# Side-chain requirements of a minibinder against molybdopterin synthase

A tryptophan on a β-strand offered a broad aromatic face at the chosen site on the target, the catalytic subunit of molybdopterin synthase from Alphaproteobacteria. A 75-residue minibinder lay against this site through its second and third helices.

Target sequence: MIKIQKEDFNLENEISFIKSQHSNIGAVSTFVGYVRNINDKKNVTSIDLEVYPEMAEKSLLEICDQAKKNWKLIDILVIHRFGALNVNQKIVLVATFAIHRHDSMAACNYIMDYLKQDAPFWKKEYYDNDYKWLQNTTKTI

Starting binder: SDEELIREIEDIIRELEGSEFASEGLLEYVEMAKEILEYFKSGGVSRSPAEIILYNLRKARAFQREETARLRRLQ

Predicted structure:
Amino acid sequence: MIKIQKEDFNLENEISFIKSQHSNIGAVSTFVGYVRNINDKKNVTSIDLEVYPEMAEKSLLEICDQAKKNWKLIDILVIHRFGALNVNQKIVLVATFAIHRHDSMAACNYIMDYLKQDAPFWKKEYYDNDYKWLQNTTKTI
Amino acid sequence: SDEELIREIEDIIRELEGSEFASEGLLEYVEMAKEILEYFKSGGVSRSPAEIILYNLRKARAFQREETARLRRLQ
Repeated sequence: MIKIQKEDFNLENEISFIKSQHSNIGAVSTFVGYVRNINDKKNVTSIDLEVYPEMAEKSLLEICDQAKKNWKLIDILVIHRFGALNVNQKIVLVATFAIHRHDSMAACNYIMDYLKQDAPFWKKEYYDNDYKWLQNTTKTI
Repeated sequence: SDEELIREIEDIIRELEGSEFASEGLLEYVEMAKEILEYFKSGGVSRSPAEIILYNLRKARAFQREETARLRRLQ
């Protein structure tokens, strides 16, 4: 399941919902990304993430489909926020569900590598009434 | 040249805004690209952010053309 959304989400509720749909999940691996208050020696007050949501969803579906071919997964959850986010708010959840921990952990890392390197999110960081555009994809490639 | 870069960005923006099935998400994304383009035209940013936006706009255009064809087939 892939959700590209402005709204915040509840980590425990999202994982519990998927666990309730399956009886054979032995491992869940999660990554949660947050807005930090310090970037490049400046105090970040908030960020604005921009994306073409339908294009990002399709790209994530393709990466998640490849992860299912590479590992024995029961389910995958990716929630990525966009729009205005304050310090300490959640940005992203990747959760991979499998019978065994190796499959869940490897798939989670695989999906996060895509998000860090190739995902088409553009970031504007705000610093006390000023801002700077940062390109999340160009710095990681 | 800078003029060619600006022209291509503007052409893609115009196509995306006029797209038959343009979503709110696409239009918000295009507004961000316009902001960067205006900074580049005024000399407020270097060429690199404009080149990256062009790269991403080319991807968005390709995706939107595919989506338009798909949605037309469903009608």

All structures and outcomes were computed, so each verdict reflects a prediction and not an experiment. Each round compared one substitution with the parent sequence, the best design up to that point, which changed only where stated.

## The third helix and its neighbors

Round 1 put aspartate in place of Glu66, which formed a salt bridge with target Lys58. Predicted binding was essentially unchanged. The shorter acid made no lasting contact, suggesting that the bridge contributed little.

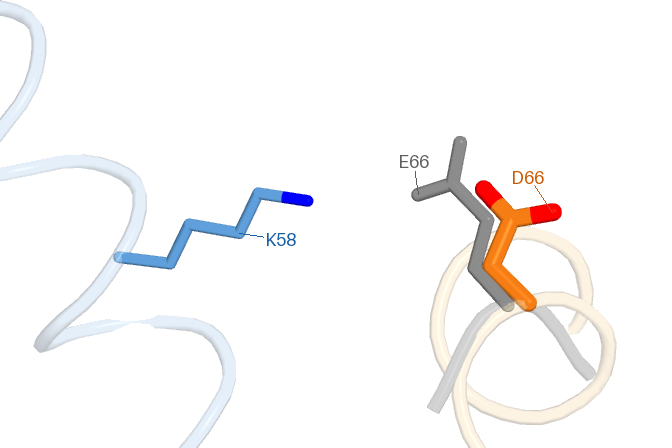
Aspartate (orange) in place of Glu66 (gray), beside target Lys58 (blue). Here and below, any dashes link polar atoms that lie close in one sampled model; the text follows the consensus of the predictions, so the two can differ.

Round 2 tested tyrosine in place of Gln64, a hydrogen-bond partner of target Tyr52. The substitution was predicted to destabilize the complex severely. No reliable binding arrangement emerged, perhaps because the ring was too bulky for this position.

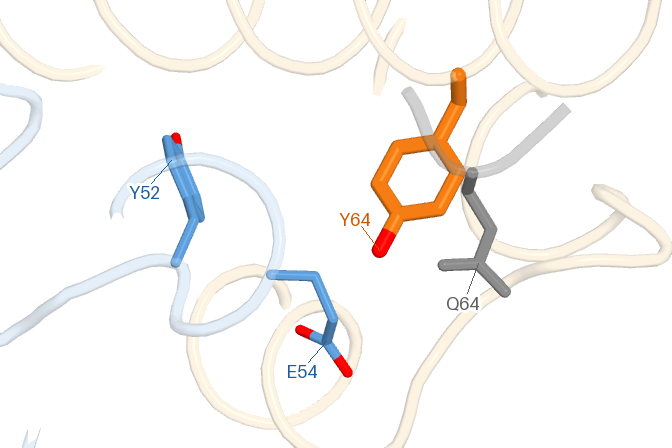
Tyrosine in place of Gln64, with target Tyr52 and Glu54.

Binder Phe63 rested against target Tyr52, Glu54, Met55 and Lys58. With glutamine in its place in round 3, predicted binding was far weaker. The binder could not be placed with confidence, and a flexible amide was probably a poor substitute for a broad nonpolar ring.

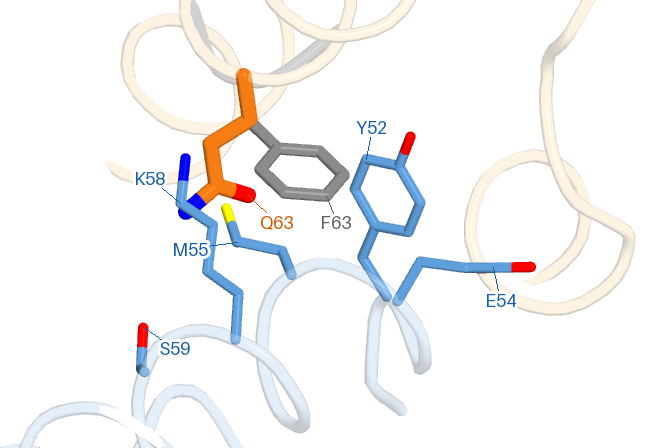
Glutamine in place of Phe63, overlaid on the parent's pose, with target Tyr52, Glu54, Met55 and Lys58.

Round 4 introduced asparagine in place of binder Ile52, which touched target Trp122, Gln135 and Thr138. The effect was computed to be about neutral. Asparagine still met Trp122 and Gln135 and hydrogen-bonded to the latter, possibly offsetting the lost nonpolar surface.

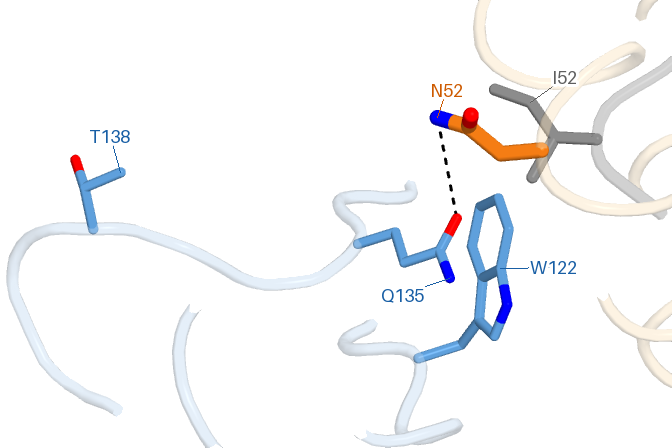
Asparagine in place of Ile52, with target Trp122, Gln135 and Thr138.

In round 5, leucine stood in place of Tyr29, a second-helix residue lying against target Val51 and Tyr52. This variant was less likely to bind, by the model. Its docking was uncertain, leaving no dependable contacts to explain the loss.

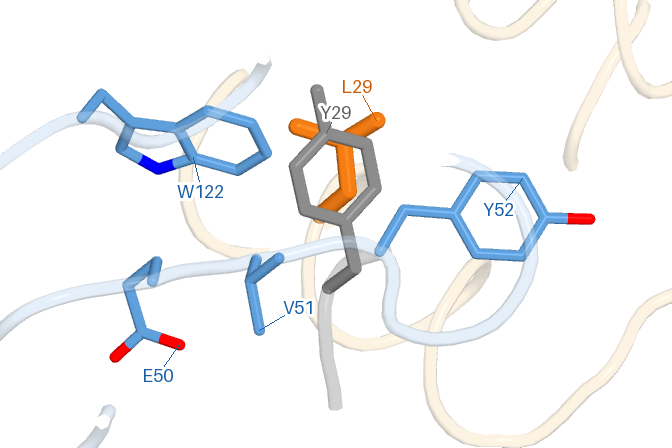
Leucine in place of Tyr29, with target Glu50, Val51, Tyr52 and Trp122.

Round 6 put isoleucine in place of Phe63, the ring contacting target Tyr52 and the adjacent helix. This was predicted to weaken binding. The binder again lacked a well-defined position, suggesting that hydrophobicity without the ring's size and shape was insufficient.

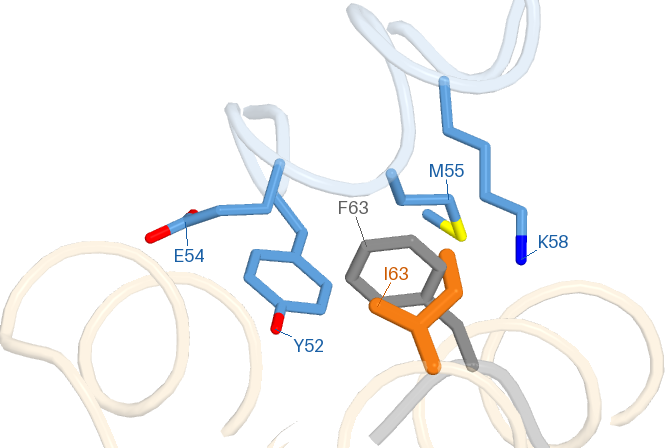
Isoleucine in place of Phe63, with target Tyr52, Glu54, Met55 and Lys58.

## The middle of the third helix

Round 7 tried leucine in place of Ile53, which leaned on target Trp122. Predicted binding was stronger, and the variant became the parent sequence. Leucine kept that contact, while binder Tyr39 gained packing against target Trp133. Moving the side-chain branch away from the backbone may have suited the helix and improved the fit.

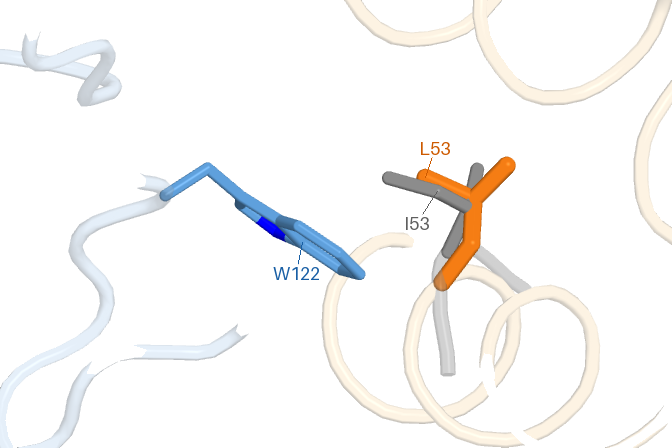
Leucine in place of Ile53, with target Trp122.

Binder Lys59 only grazed target Met55 and Asp118. Isoleucine in its place, in round 8, left predicted binding about the same. It settled against Met55, but this extra packing apparently brought no net benefit.

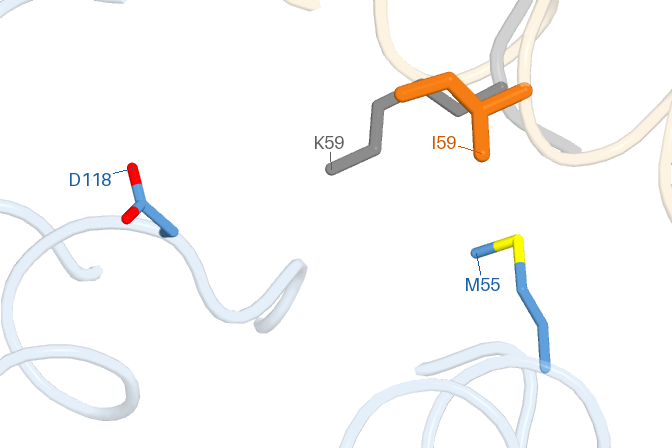
Isoleucine in place of Lys59, with target Met55 and Asp118.

Round 9 set methionine in place of Asn56, which lightly brushed target Pro120, Trp122 and Gln135. The computed stability of the complex hardly moved. Methionine packed against Pro120 and Trp122, but binder Glu28 lost its salt bridge to target Lys6, and binder Glu35 and Tyr39 lost hydrogen bonds to target Trp133 and Tyr131, respectively. Gains and losses may have cancelled.

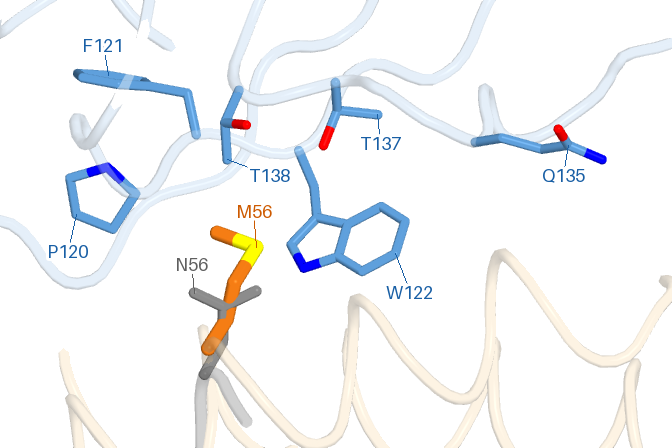
Methionine in place of Asn56, with target residues including Pro120, Trp122 and Gln135.

## The start of the second helix

Round 10 examined tryptophan in place of Gly25, which made marginal contact with target Val51, Pro53 and Glu54. The substitution was computed to be highly unfavorable. No trustworthy pose remained, plausibly because the chains approached too closely here to admit an indole ring.

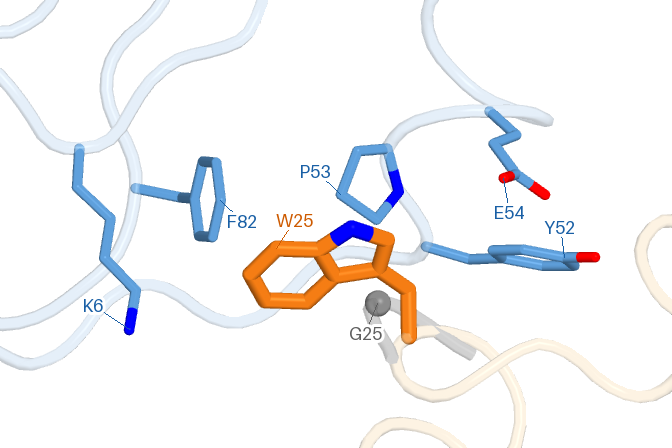
Tryptophan in place of Gly25, with target Lys6, Tyr52, Pro53, Glu54 and Phe82.

Round 11 repeated leucine in place of Tyr29, the neighbor of target Val51 and Tyr52, in the parent sequence now carrying Leu53. Predicted binding was again weaker. Leucine touched target Tyr52 and Trp122 but not Val51. Binder Asn56, Lys59 and Glu67 gained contacts, while Glu28 lost its bridge to target Lys6 and Glu35 its hold on target Trp133. The rearrangement apparently failed to compensate for the missing tyrosine.

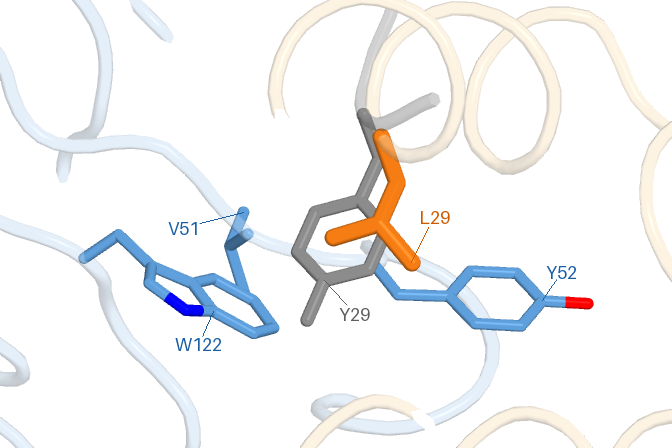
Leucine in place of Tyr29, with target Val51, Tyr52 and Trp122.

Phenylalanine in place of Tyr29, in round 12, removed only the hydroxyl from the ring beside target Val51 and Tyr52. It was predicted to destabilize the complex. Both contacts survived, and binder Asn56 gained packing against target Trp122. The hydroxyl therefore seemed to matter, although the contacts did not show why.

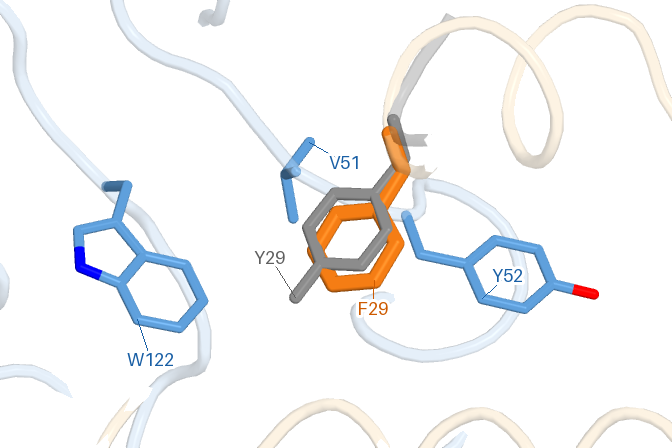
Phenylalanine in place of Tyr29, with target Val51, Tyr52 and Trp122.

## Around the target's aromatic residues

Round 13 put leucine in place of Pro49, a third-helix residue that scarcely reached target Trp122. Predicted binding was far stronger, and Leu49 joined Leu53 in the parent sequence. Leucine lay against both Trp122 and Trp133 of the target. Covering these rings probably outweighed the loss of a hydrogen bond between binder Glu35 and target Tyr131.

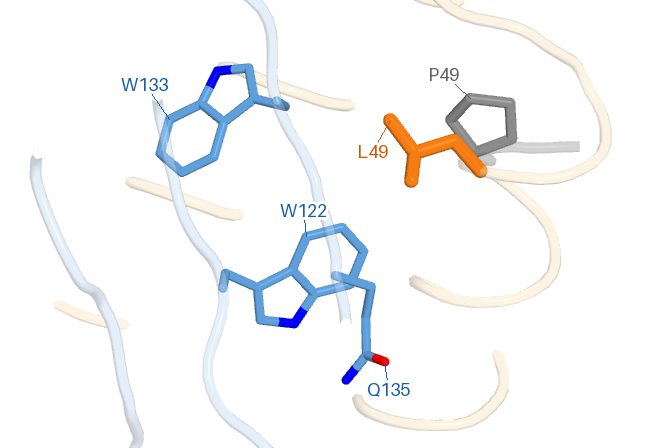
Leucine in place of Pro49, with target Trp122, Trp133 and Gln135.

Round 14 tested histidine in place of Ser23, a loop residue hydrogen-bonded to target Glu54. By the model, the variant was much less likely to bind. Histidine only skimmed target Tyr52 and Glu54, and binder Glu28 lost its salt bridge, although Glu35 regained its bond to target Tyr131. The larger ring probably could not reproduce serine's hydrogen-bond geometry.

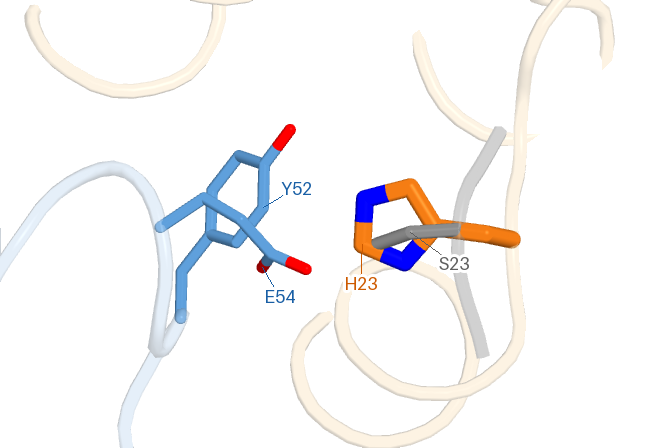
Histidine in place of Ser23, with target Tyr52 and Glu54.

Binder Leu26 sat against target Tyr52. Tyrosine in its place, in round 15, was predicted to weaken binding. The ring still met Tyr52, but binder Gln64 lost its hydrogen bond to that residue, and binder Glu28 came near the like-charged target Glu50. These costs may have exceeded the value of new polar links from binder Glu24 and Glu35 to target Lys6 and Tyr131.

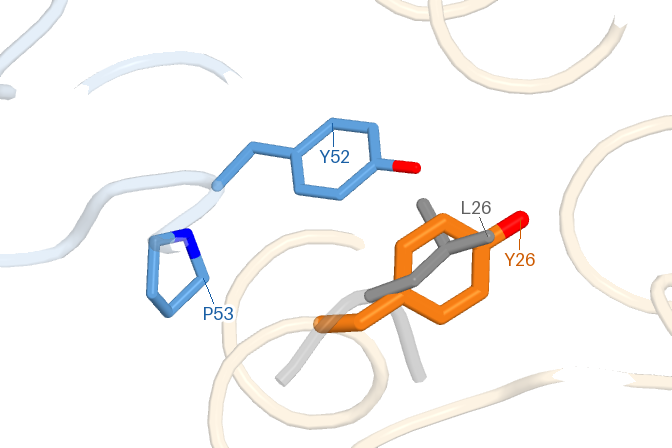
Tyrosine in place of Leu26, with target Tyr52 and Pro53.

Round 16 introduced tryptophan in place of Ile36, which contacted target Trp122 and Trp133. Predicted binding was much weaker. Both contacts persisted and binder Asn56 gained packing, but binder Glu35 lost its hydrogen bond to target Trp133, and binder Tyr39 disengaged from target Tyr131. The added bulk probably displaced its neighbors.

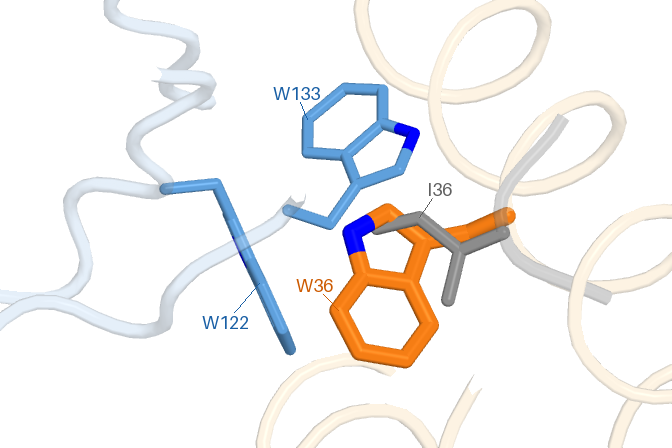
Tryptophan in place of Ile36, with target Trp122 and Trp133.

In round 17, aspartate stood in place of Tyr39, which hydrogen-bonded to target Tyr131 and packed against it and Trp133. The substitution was computed to be favorable and entered the parent sequence. Aspartate kept both interactions with Tyr131 but no longer reached Trp133, to which binder Glu35 also lost its hydrogen bond. The contacts alone did not explain the gain.

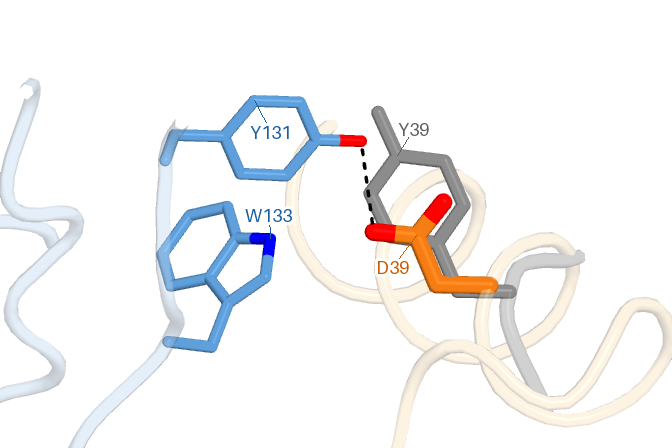
Aspartate in place of Tyr39, with target Tyr131 and Trp133.

Round 18 tried valine in place of Gln64, the amide hydrogen-bonded to target Tyr52. Predicted binding was about level, and glutamine was retained. Valine packed against Tyr52, suggesting that a compact nonpolar contact could replace the hydrogen bond where a bulky tyrosine could not.

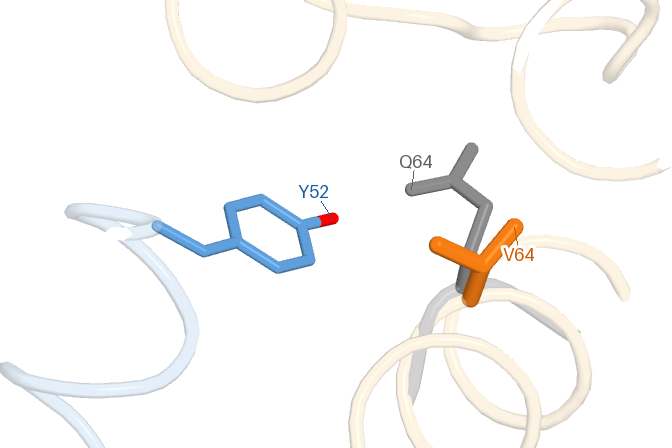
Valine in place of Gln64, with target Tyr52.

## The interface as a whole

The best design carried aspartate in place of Tyr39 and leucine in place of both Pro49 and Ile53. Its interface was modelled with confidence, and its predicted binding was far stronger than that of the starting binder.

Final binder: SDEELIREIEDIIRELEGSEFASEGLLEYVEMAKEILEDFKSGGVSRSLAEILLYNLRKARAFQREETARLRRLQ

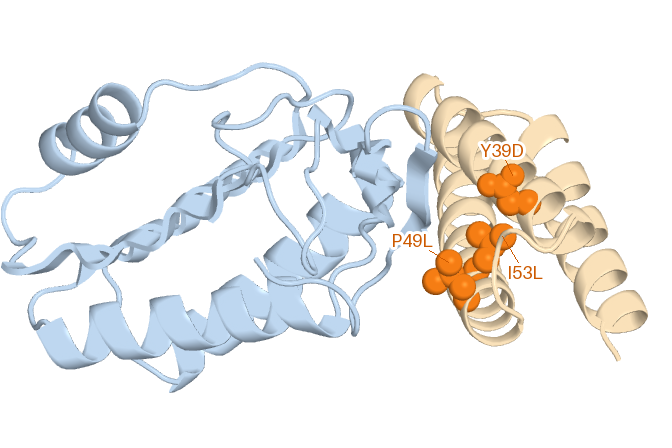
The final complex, with the target pale blue, the binder pale orange and the substituted side chains as orange spheres.

The predictions favored aliphatic side chains over target Trp122 and Trp133, with binder Ile36 and Leu49 touching both rings, as did the untested Met32, and Leu53 touching Trp122. Around target Tyr52, they favored leucine at binder position 26, tyrosine at 29 and phenylalanine at 63. Small polar residues were preferred nearby, with binder Ser23 facing target Glu54 and binder Asp39 facing target Tyr131.

Binder positions 52, 56, 59 and 66 each tolerated the one alternative tried, and position 64 accepted valine. The changes to avoid, by these predictions, were replacing Tyr29 or Phe63 and introducing aromatic bulk at binder positions 23, 25, 26, 36 or 64.